The starting design is a 72-residue minibinder that lays its first and third helices against a NodB homology domain-containing protein from Branchiibius.

Target: MSRRAAILGGTGIAVVTATGTAAATDEVVTYRSPTYRVSPMPDTVTTPMNVRVTWHTDAPATHTAHLTFDDGPSPVWTPKVLDILHRHEATATFFMLHEFIKGHPDVVRQVHDAGHEIGVHGGDHTDMTTLEPAQLARILTETRHAITDLTGVAPTRMRPPYGRLDAPVLWAAHQAGLEEVVLWSHRTGGSRQECQAVLTHPSSGMIILSHDGRTSVNDAELDAISWLLPQLRAKGFSVSHLPLGG

Starting binder: MLTKREINKEILEYAASFLKDLLEKIGIPDKELEKAIAFVEKALETKEYTDENVKKSVKLFRKHRKKYFGGQ

Folding the sequences together gives this model.
């Protein structure tokens, strides 16, 4: 495993270097390093290369956590997630699959009307790195348009199934008018026991992976979310969707 | 409407851009990453926008992404 805390560009922050191996290239890098695991890709990627990849937002002053949900909308699970979020005065970002958007437009509107952000998760949870680039660009465009037609808001964010990303996926995201590929720094993990890991090293700007659709959501996941939200508040975090406009 | 060759050119540009930004952000020497960048830039310089060069650039992208981002 290679590690480098960024020396570069952080005003007033020295790069945390690898312990005991300053000459070695394989030092471990944590999610909290600002170099490339916990920060968005800067706008130094120029035209046409203006798609950022983000694991962690840069929000230290706000003490904010970002809960995110993949694989919806689900007519069974998504409304239950919305109820939990409402009870705890939280908002979130939902990355939706086109196949479920088409089947459940009323649930898409419910998510939007409740004040949450909606992003693109693709068509049907296929590993995007296996698709022809032009086909992927059409799928992302169609998904973005479906959300826009239902909500009046064009998504700027996507998350690839399985977190699998390569240059063709970045290219296709740009063709679809997307500006950011969102990954994660933390995860709920499907149970309260797994979810406790979020509280071990919490950080302002953390992006927490969860699910409101397909096979990764169940009562245990909802229990984990219901338990996590008050725990985050007790630690001084607010929980909101990813920052809009920047 | 982009041709296959034009798509390949843009994908190579994305690979080069990502790898160069990664090298800048890690802030330490990485000769394998530098060689990966050089390969992709050579393909762009010589206008060899072939399927084979795209496939190789994608493998290099994934290798270095995995090395620095911990299996994501």
């Amino acid at each position: 495993m290679s590690r480098r805390a960024a020396i570069l560009g952080g005003t007033g922050i020295a790069v945390v270097t690898a312990t005991g191996t300053a000459a070695a290239t394989d030092e471990v890098v944590t999610y909290r390093s600002p170099t490339y695991r916990v920060s968005p890709m800067p706008d130094t990627v120029t035209t046409p290369m203006n798609v950022r990849v983000t694991w962690h937002t840069d929000a230290p002053a706000t003490h904010t956590a970002h809960l995110t949900f993949d694989d919806g909308p689900s007519p069974v699970w998504t409304p239950k997630v919305l109820d939990i979020l409402h009870r705890h005065e939280a908002t979130a970002t939902f990355f939706m699959l086109h196949e479920f958007i088409k089947g459940h437009p009323d649930v898409v509107r419910q998510v939007h009307d409740a004040g949450h952000e909606i992003g693109v998760h693709g068509g049907d949870h296929t590993d995007m790195t296996t698709l022809e680039p032009a086909q992927l660009a059409r799928i992302l465009t169609e998904t973005r348009h479906a959300i826009t037609d239902l909500t009046g808001v064009a998504p700027t964010r996507m998350r690839p199934p399985y977190g699998r990303l390569d240059a063709p996926v970045l290219w296709a995201a740009h063709q679809a008018g997307l500006e950011e590929v969102v990954l994660w720094s933390h995860r709920t993990g499907g149970s309260r026991q797994e979810c406790q890991a979020v509280l071990t090293h919490p950080s302002s700007g953390m992006i927490i992976l969860s699910h409101d659709g397909r096979t990764s959501v169940n009562d245990a996941e909802l229990d984990a979310i219901s338990w996590l939200l008050p725990q985050l508040r007790a630690k001084g975090f607010s929980v909101s969707h990813l920052p809009l406009g920047g | 409407m982009l041709t296959k060759r034009e798509i390949n050119k843009e994908i190579l540009e994305y690979a080069a851009s990502f790898l160069k930004d990664l090298l800048e952000k890690i802030g330490i020497p990485d000769k394998e990453l530098e060689k990966a960048i050089a390969f992709v830039e050579k393909a762009l310089e010589t206008k060899e926008y072939t399927d084979e060069n795209v496939k190789k650039s994608v493998k290099l992208f994934r290798k270095h992404r995995k090395k620095y981002f911990g299996g994501q």

Helix 1 covers the target's Trp171 and neighbouring strands, while helix 3 rests along target residues Leu165 to Leu170. All structures and outcomes here come from computation, not measurement. Each round mutates the running best, initially this design. Mutated residues are the binder's, and those they touch are the target's.

## Round 1

Asp21Pro and Gln72Trp replace residues resting on Val45 and Trp184, respectively. True or false: predicted binding weakens.

True. Trp72 adds Arg37 to its contacts, but Pro21 loses Val45. Proline may distort helix 1, though neither mutation is tested alone.

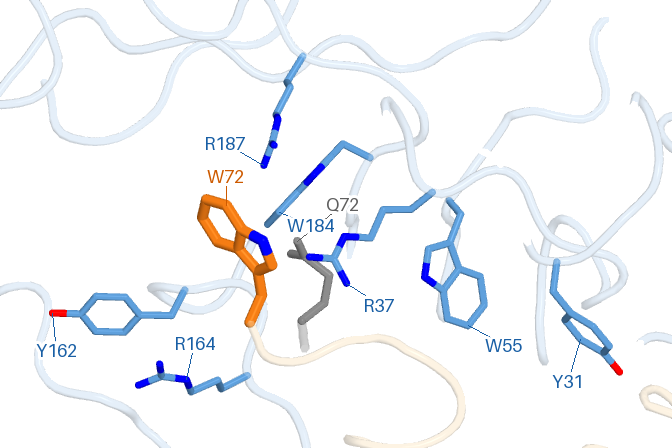
Gln72Trp near target Arg37 and Trp184, with the old side chain gray, the new one orange and target residues blue. Dashes in these pictures mark polar contacts in a single prediction; some don't hold up in repeat predictions, and the text doesn't count them.

## Round 2

Ala15Gly removes a methyl grazing Ala167, and Asp21Gln changes the residue on Val45. Does the binder stick better?

No, predicted binding worsens. Gln21 trades Val45 for a hydrogen bond to Thr46's backbone. The lost packing could be responsible, as could glycine loosening the helix.

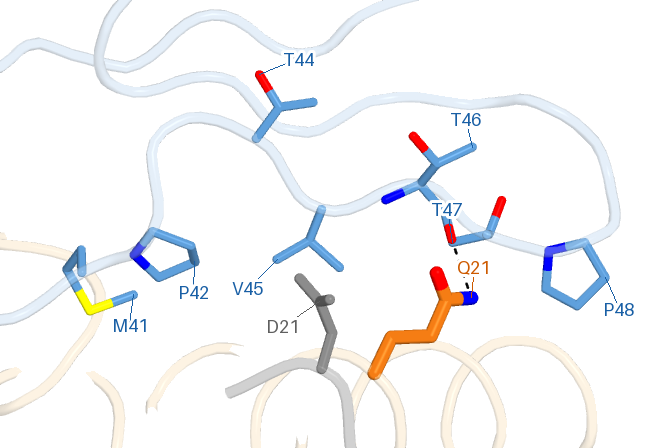
Asp21Gln near target Val45 and Thr46.

## Round 3

Leu2Lys alters a loop residue that just brushes Trp171. Does it hurt or help?

Neither: predicted binding is about level, and the mutation is dropped. Lys2 hydrogen-bonds to Gln175, perhaps gaining little because water competes for such bonds.

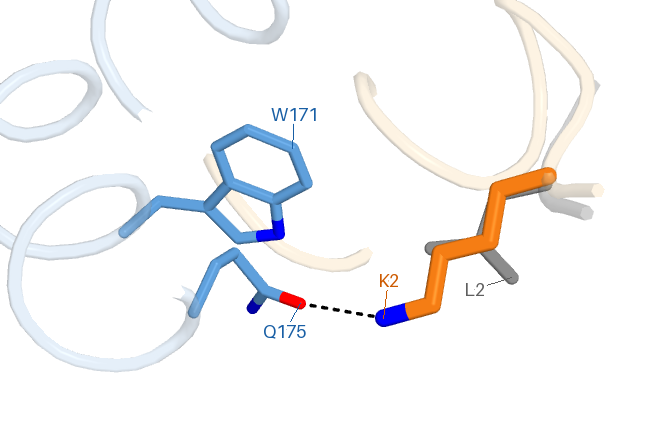
Leu2Lys near target Trp171 and Gln175.

## Round 4

Tyr14Met, Ser17Phe, Asp21Asn and Gly27Lys arrive together. Tyr14 hydrogen-bonds to Pro48's backbone and nestles among Met49, Val51, Leu170, Trp171 and His174. Asp21 touches Val45; the other two lack steady contacts. How does the bound state respond?

It is predicted to be greatly destabilised, and no reliable pose emerges. Losing the ring at 14 is a plausible but unisolated cause.

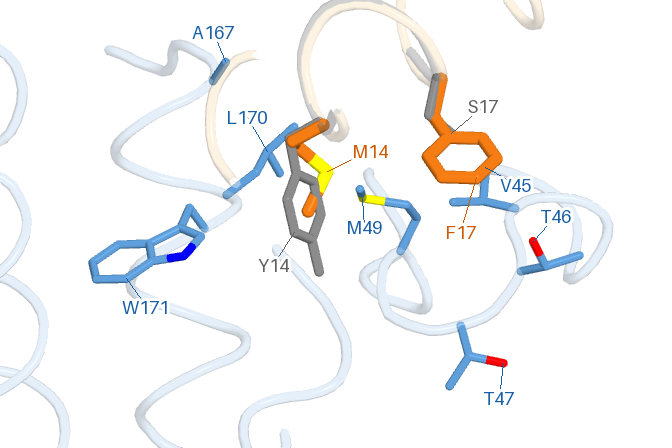
Tyr14Met and Ser17Phe, laid onto the earlier pose, near target Thr47, Leu170 and Trp171.

## Round 5

Asp21Tyr alone enlarges the residue against Val45. True or false: the modelled grip loosens.

True, and greatly. Tyr21 keeps Val45 and adds packing and a backbone hydrogen bond at Thr44, but the binder shifts and its Tyr14 leaves His174. Aspartate may simply fit better, though the contacts hardly explain so large a loss.

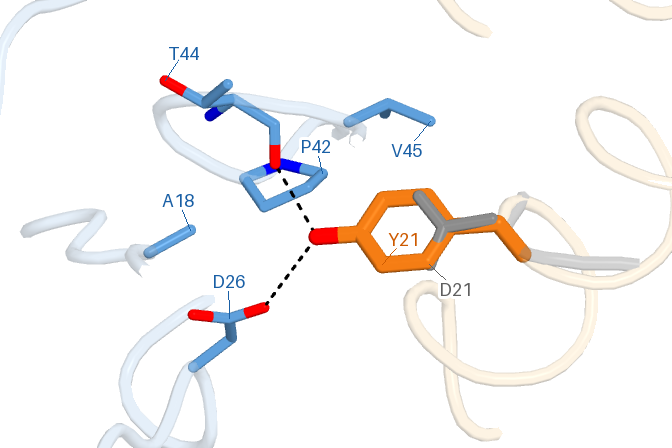
Asp21Tyr near target Thr44 and Val45.

## Round 6

Ser17Leu changes a helix 1 residue without a steady partner, and Gln72His changes the terminal residue on Trp184. Does binding improve?

No, it is predicted to be far worse. Leu17 finds no partner and His72 keeps Trp184, leaving the drop unexplained.

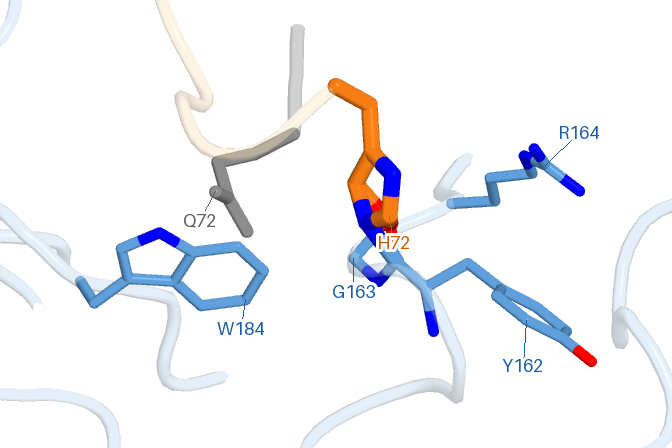
Gln72His near target Tyr162 and Trp184.

## Round 7

Phe61Leu replaces a helix 3 ring lying against Leu165, Asp166, Ala167 and Leu170. Does this hurt or help?

It hurts predicted binding badly, and the binder can no longer be placed with confidence. Leucine is also hydrophobic, so this patch probably needs the ring's breadth.

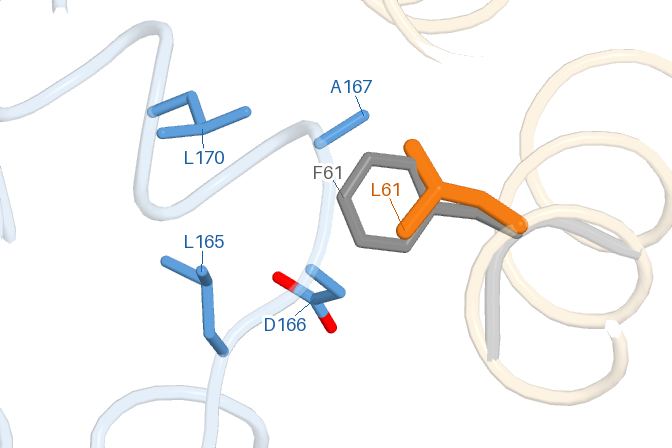
Phe61Leu, laid onto the earlier pose, near target Leu165 and Leu170.

## Round 8

Tyr14Phe removes the hydroxyl from the ring beside Pro48 and Trp171, while Leu22Phe enlarges a helix 1 residue lacking steady contacts. What happens to the bound state?

It is predicted to be stabilised, and both mutations carry forward. Phe14 loses the hydrogen bond but keeps its neighbours and adds Thr47. Phe22 reaches Met41, Pro42, Val45 and Trp55. Covering that hydrophobic patch plausibly helps, although the credit belongs to the pair.

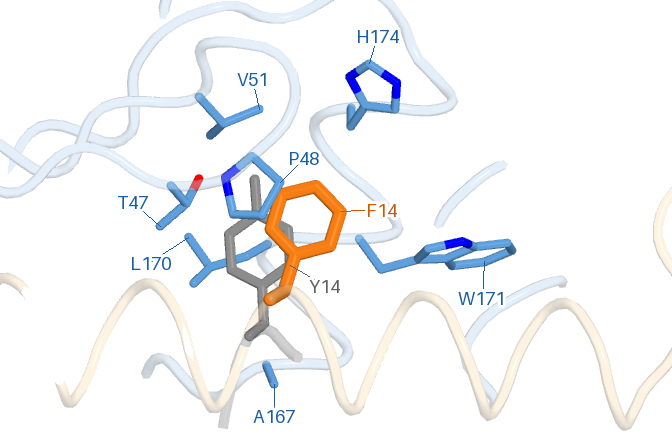
Tyr14Phe among target Pro48, Val51, Leu170 and Trp171.

## Round 9

Lys25Met replaces a residue now touching Pro42 and hydrogen-bonding to Thr44's backbone. Tyr68Ile replaces one skimming Val38, Ser39 and Met41. True or false: this variant binds less tightly than the running best.

True, it is predicted to bind far less tightly. Met25 keeps Pro42 but loses the hydrogen bond, and Ile68 only grazes Trp55. The missing amine, the missing ring or both may matter.

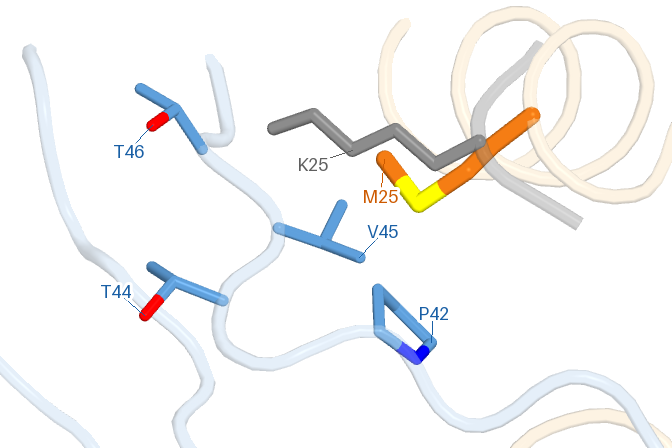
Lys25Met near target Pro42 and Thr44.

## Round 10

Gly70Asp puts a charge on a loop position that barely reaches Arg164. Does the binder hold on better?

Yes, predicted binding improves, and Asp70 joins the running best. It still only brushes Arg164, while the binder's Phe69 gains Leu183. Loose charge attraction or a reshaped loop could explain the gain.

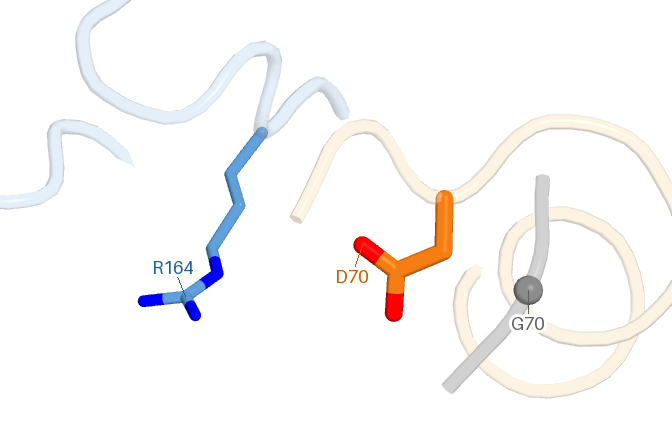
Gly70Asp near target Arg164.

## Round 11

Ile7Gln changes a helix 1 residue against Trp171, and Lys63Ser changes a helix 3 residue with no steady contact. Does the pair hurt or help?

It hurts predicted binding. Gln7 still meets Trp171, and Ser63 stays unengaged. A polar amide may suit the indole less well, or serine may weaken its helix.

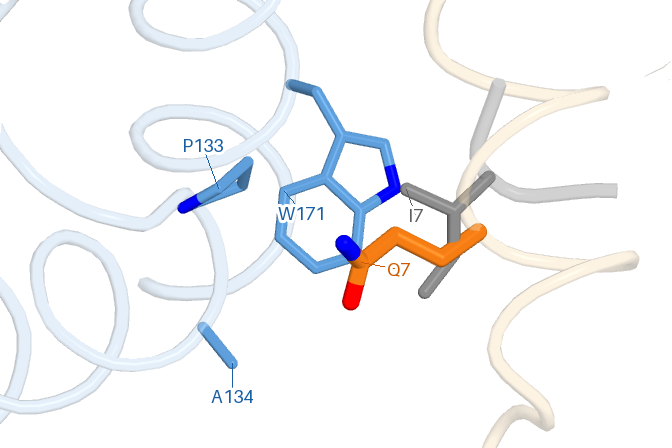
Ile7Gln near target Pro133 and Trp171.

## Round 12

Leu2Pro, Ile28Leu, Tyr68Phe and Phe69Leu come together. Leu2 grazes Trp171 and Gln175, Ile28 touches Pro40, Tyr68 touches Met41, and Phe69 spans Met41, Trp55 and Leu183. How is the bound state affected?

It is strongly destabilised in the prediction. Pro2 and Leu28 lack steady contacts, Phe68 trades its packing for a hydrogen bond from its backbone to Trp55, and Leu69 merely skims Gly163 and Leu183. Lost hydrophobic packing across several positions is the likely cost.

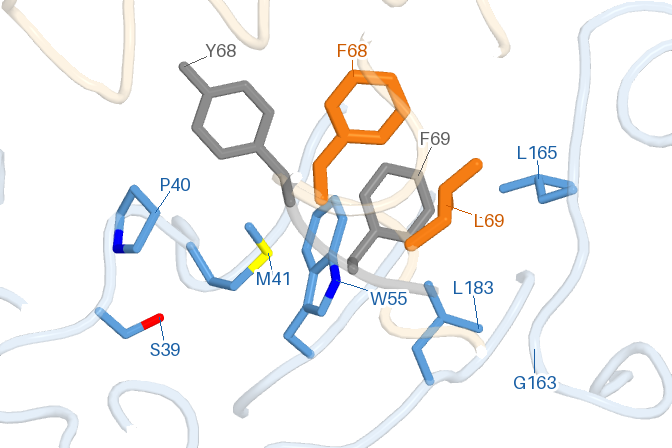
Phe69Leu and Tyr68Phe near target Met41, Trp55 and Leu183.

## Round 13

Tyr68Ser shrinks the residue on Met41, and Asp70Gln neutralises the one near Arg164. True or false: expected affinity falls.

True, by a wide margin. Ser68 still touches Met41, while Gln70 has no steady partner. Serine presumably covers less surface, and any charge attraction from position 70 is gone.

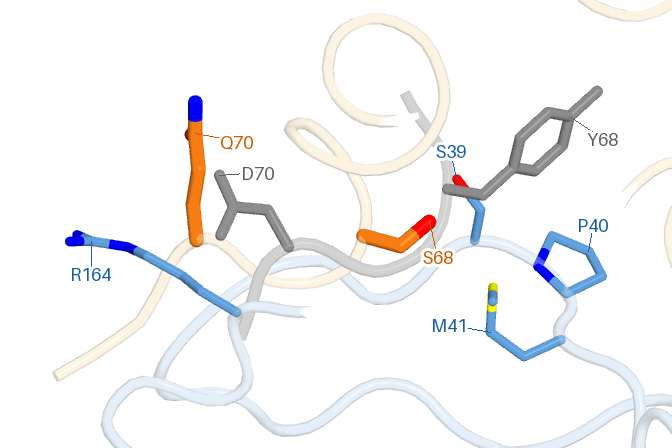
Tyr68Ser and Asp70Gln near target Met41 and Arg164.

## Round 14

This round combines Ile7Val, Val58Arg, Arg65Ile and Gly71Phe. Ile7 touches Trp171, and Val58 touches Pro168. Arg65 hydrogen-bonds to Leu165's backbone and lies against the like-charged Arg164, while Gly71 grazes Tyr162 and Trp184. Does the binder stick better?

Yes, predicted binding improves, and all four are kept. Val7 retains Trp171. Arg58 keeps Pro168, forms a salt bridge with Asp166 and hydrogen-bonds to the backbones of Met128, Thr129 and Leu131. Ile65 disengages, and Phe71 settles on Gly163 and Arg164. New polar bonds, relieved repulsion and added packing may all contribute.

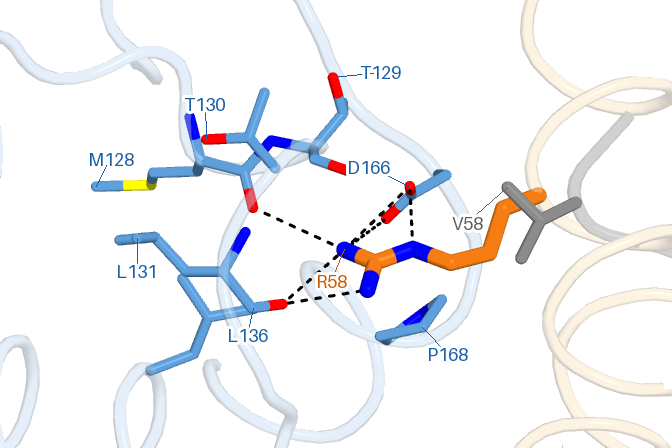
Val58Arg near target Met128, Thr129, Leu131 and Asp166.

## Round 15

Val7Phe enlarges the residue on Trp171, and Arg62Val shortens a helix 3 residue on Thr129. Do they hurt or help?

They hurt predicted binding severely. Phe7 adds Pro133 and Val62 keeps Thr129, but the binder's Ile11 loses Pro133 and its Phe14 loses Val51 and His174. The bulky ring may displace helix 1, though removing the arginine could also matter.

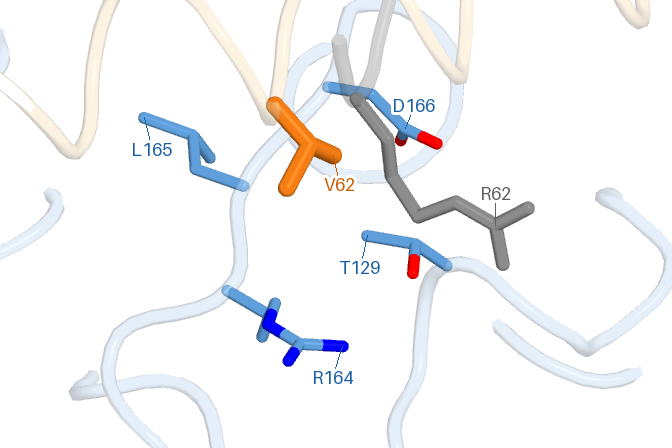
Arg62Val near target Thr129 and Asp166.

## Round 16

Phe18Trp enlarges a helix 1 ring touching Val45, Thr47, Val53, Trp55 and Leu170. What is the impact on the bound state?

The modelled complex is destabilised. Trp18 keeps only the last three partners, and the binder's Phe14, Phe22 and Lys25 lose contacts too. The indole seems too large for this site.

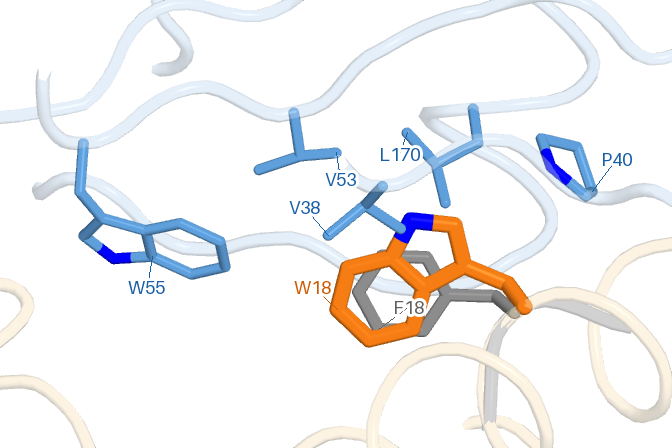
Phe18Trp near target Val53, Trp55 and Leu170.

## What the target wants

The best design comes from round 14. It carries Ile7Val, Tyr14Phe, Leu22Phe, Val58Arg, Arg65Ile, Gly70Asp and Gly71Phe, has a confidently modelled interface, and is predicted to bind far better than the start.

Final binder: MLTKREVNKEILEFAASFLKDFLEKIGIPDKELEKAIAFVEKALETKEYTDENVKKSRKLFRKHIKKYFDFQ

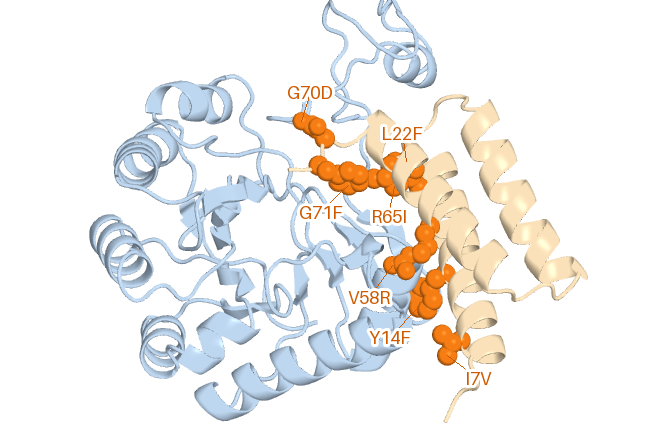
The final complex, with the target pale blue, the binder pale orange and side chains changed from the start as orange spheres.

The predictions favor a hydrophobic face on binder helix 1: aliphatic residues at 7 and 11 against target Trp171, then phenylalanines at 14, 18 and 22 stretching toward target Trp55. They also favor binder Phe61 over target Leu165 to Leu170 and, on evidence from combined mutations, rings at 68, 69 and 71. The favored polar residues are Asp21 and Lys25 along the target's Thr44 to Thr46, Arg58 at its Asp166, and Asp70 near its Arg164.

They argue against shrinking the binder's Phe61, enlarging Phe18 or replacing Asp21. Less certainly, they discourage losing the ring at 14, putting a polar or bulky residue at 7, and placing positive charge beside target Arg164.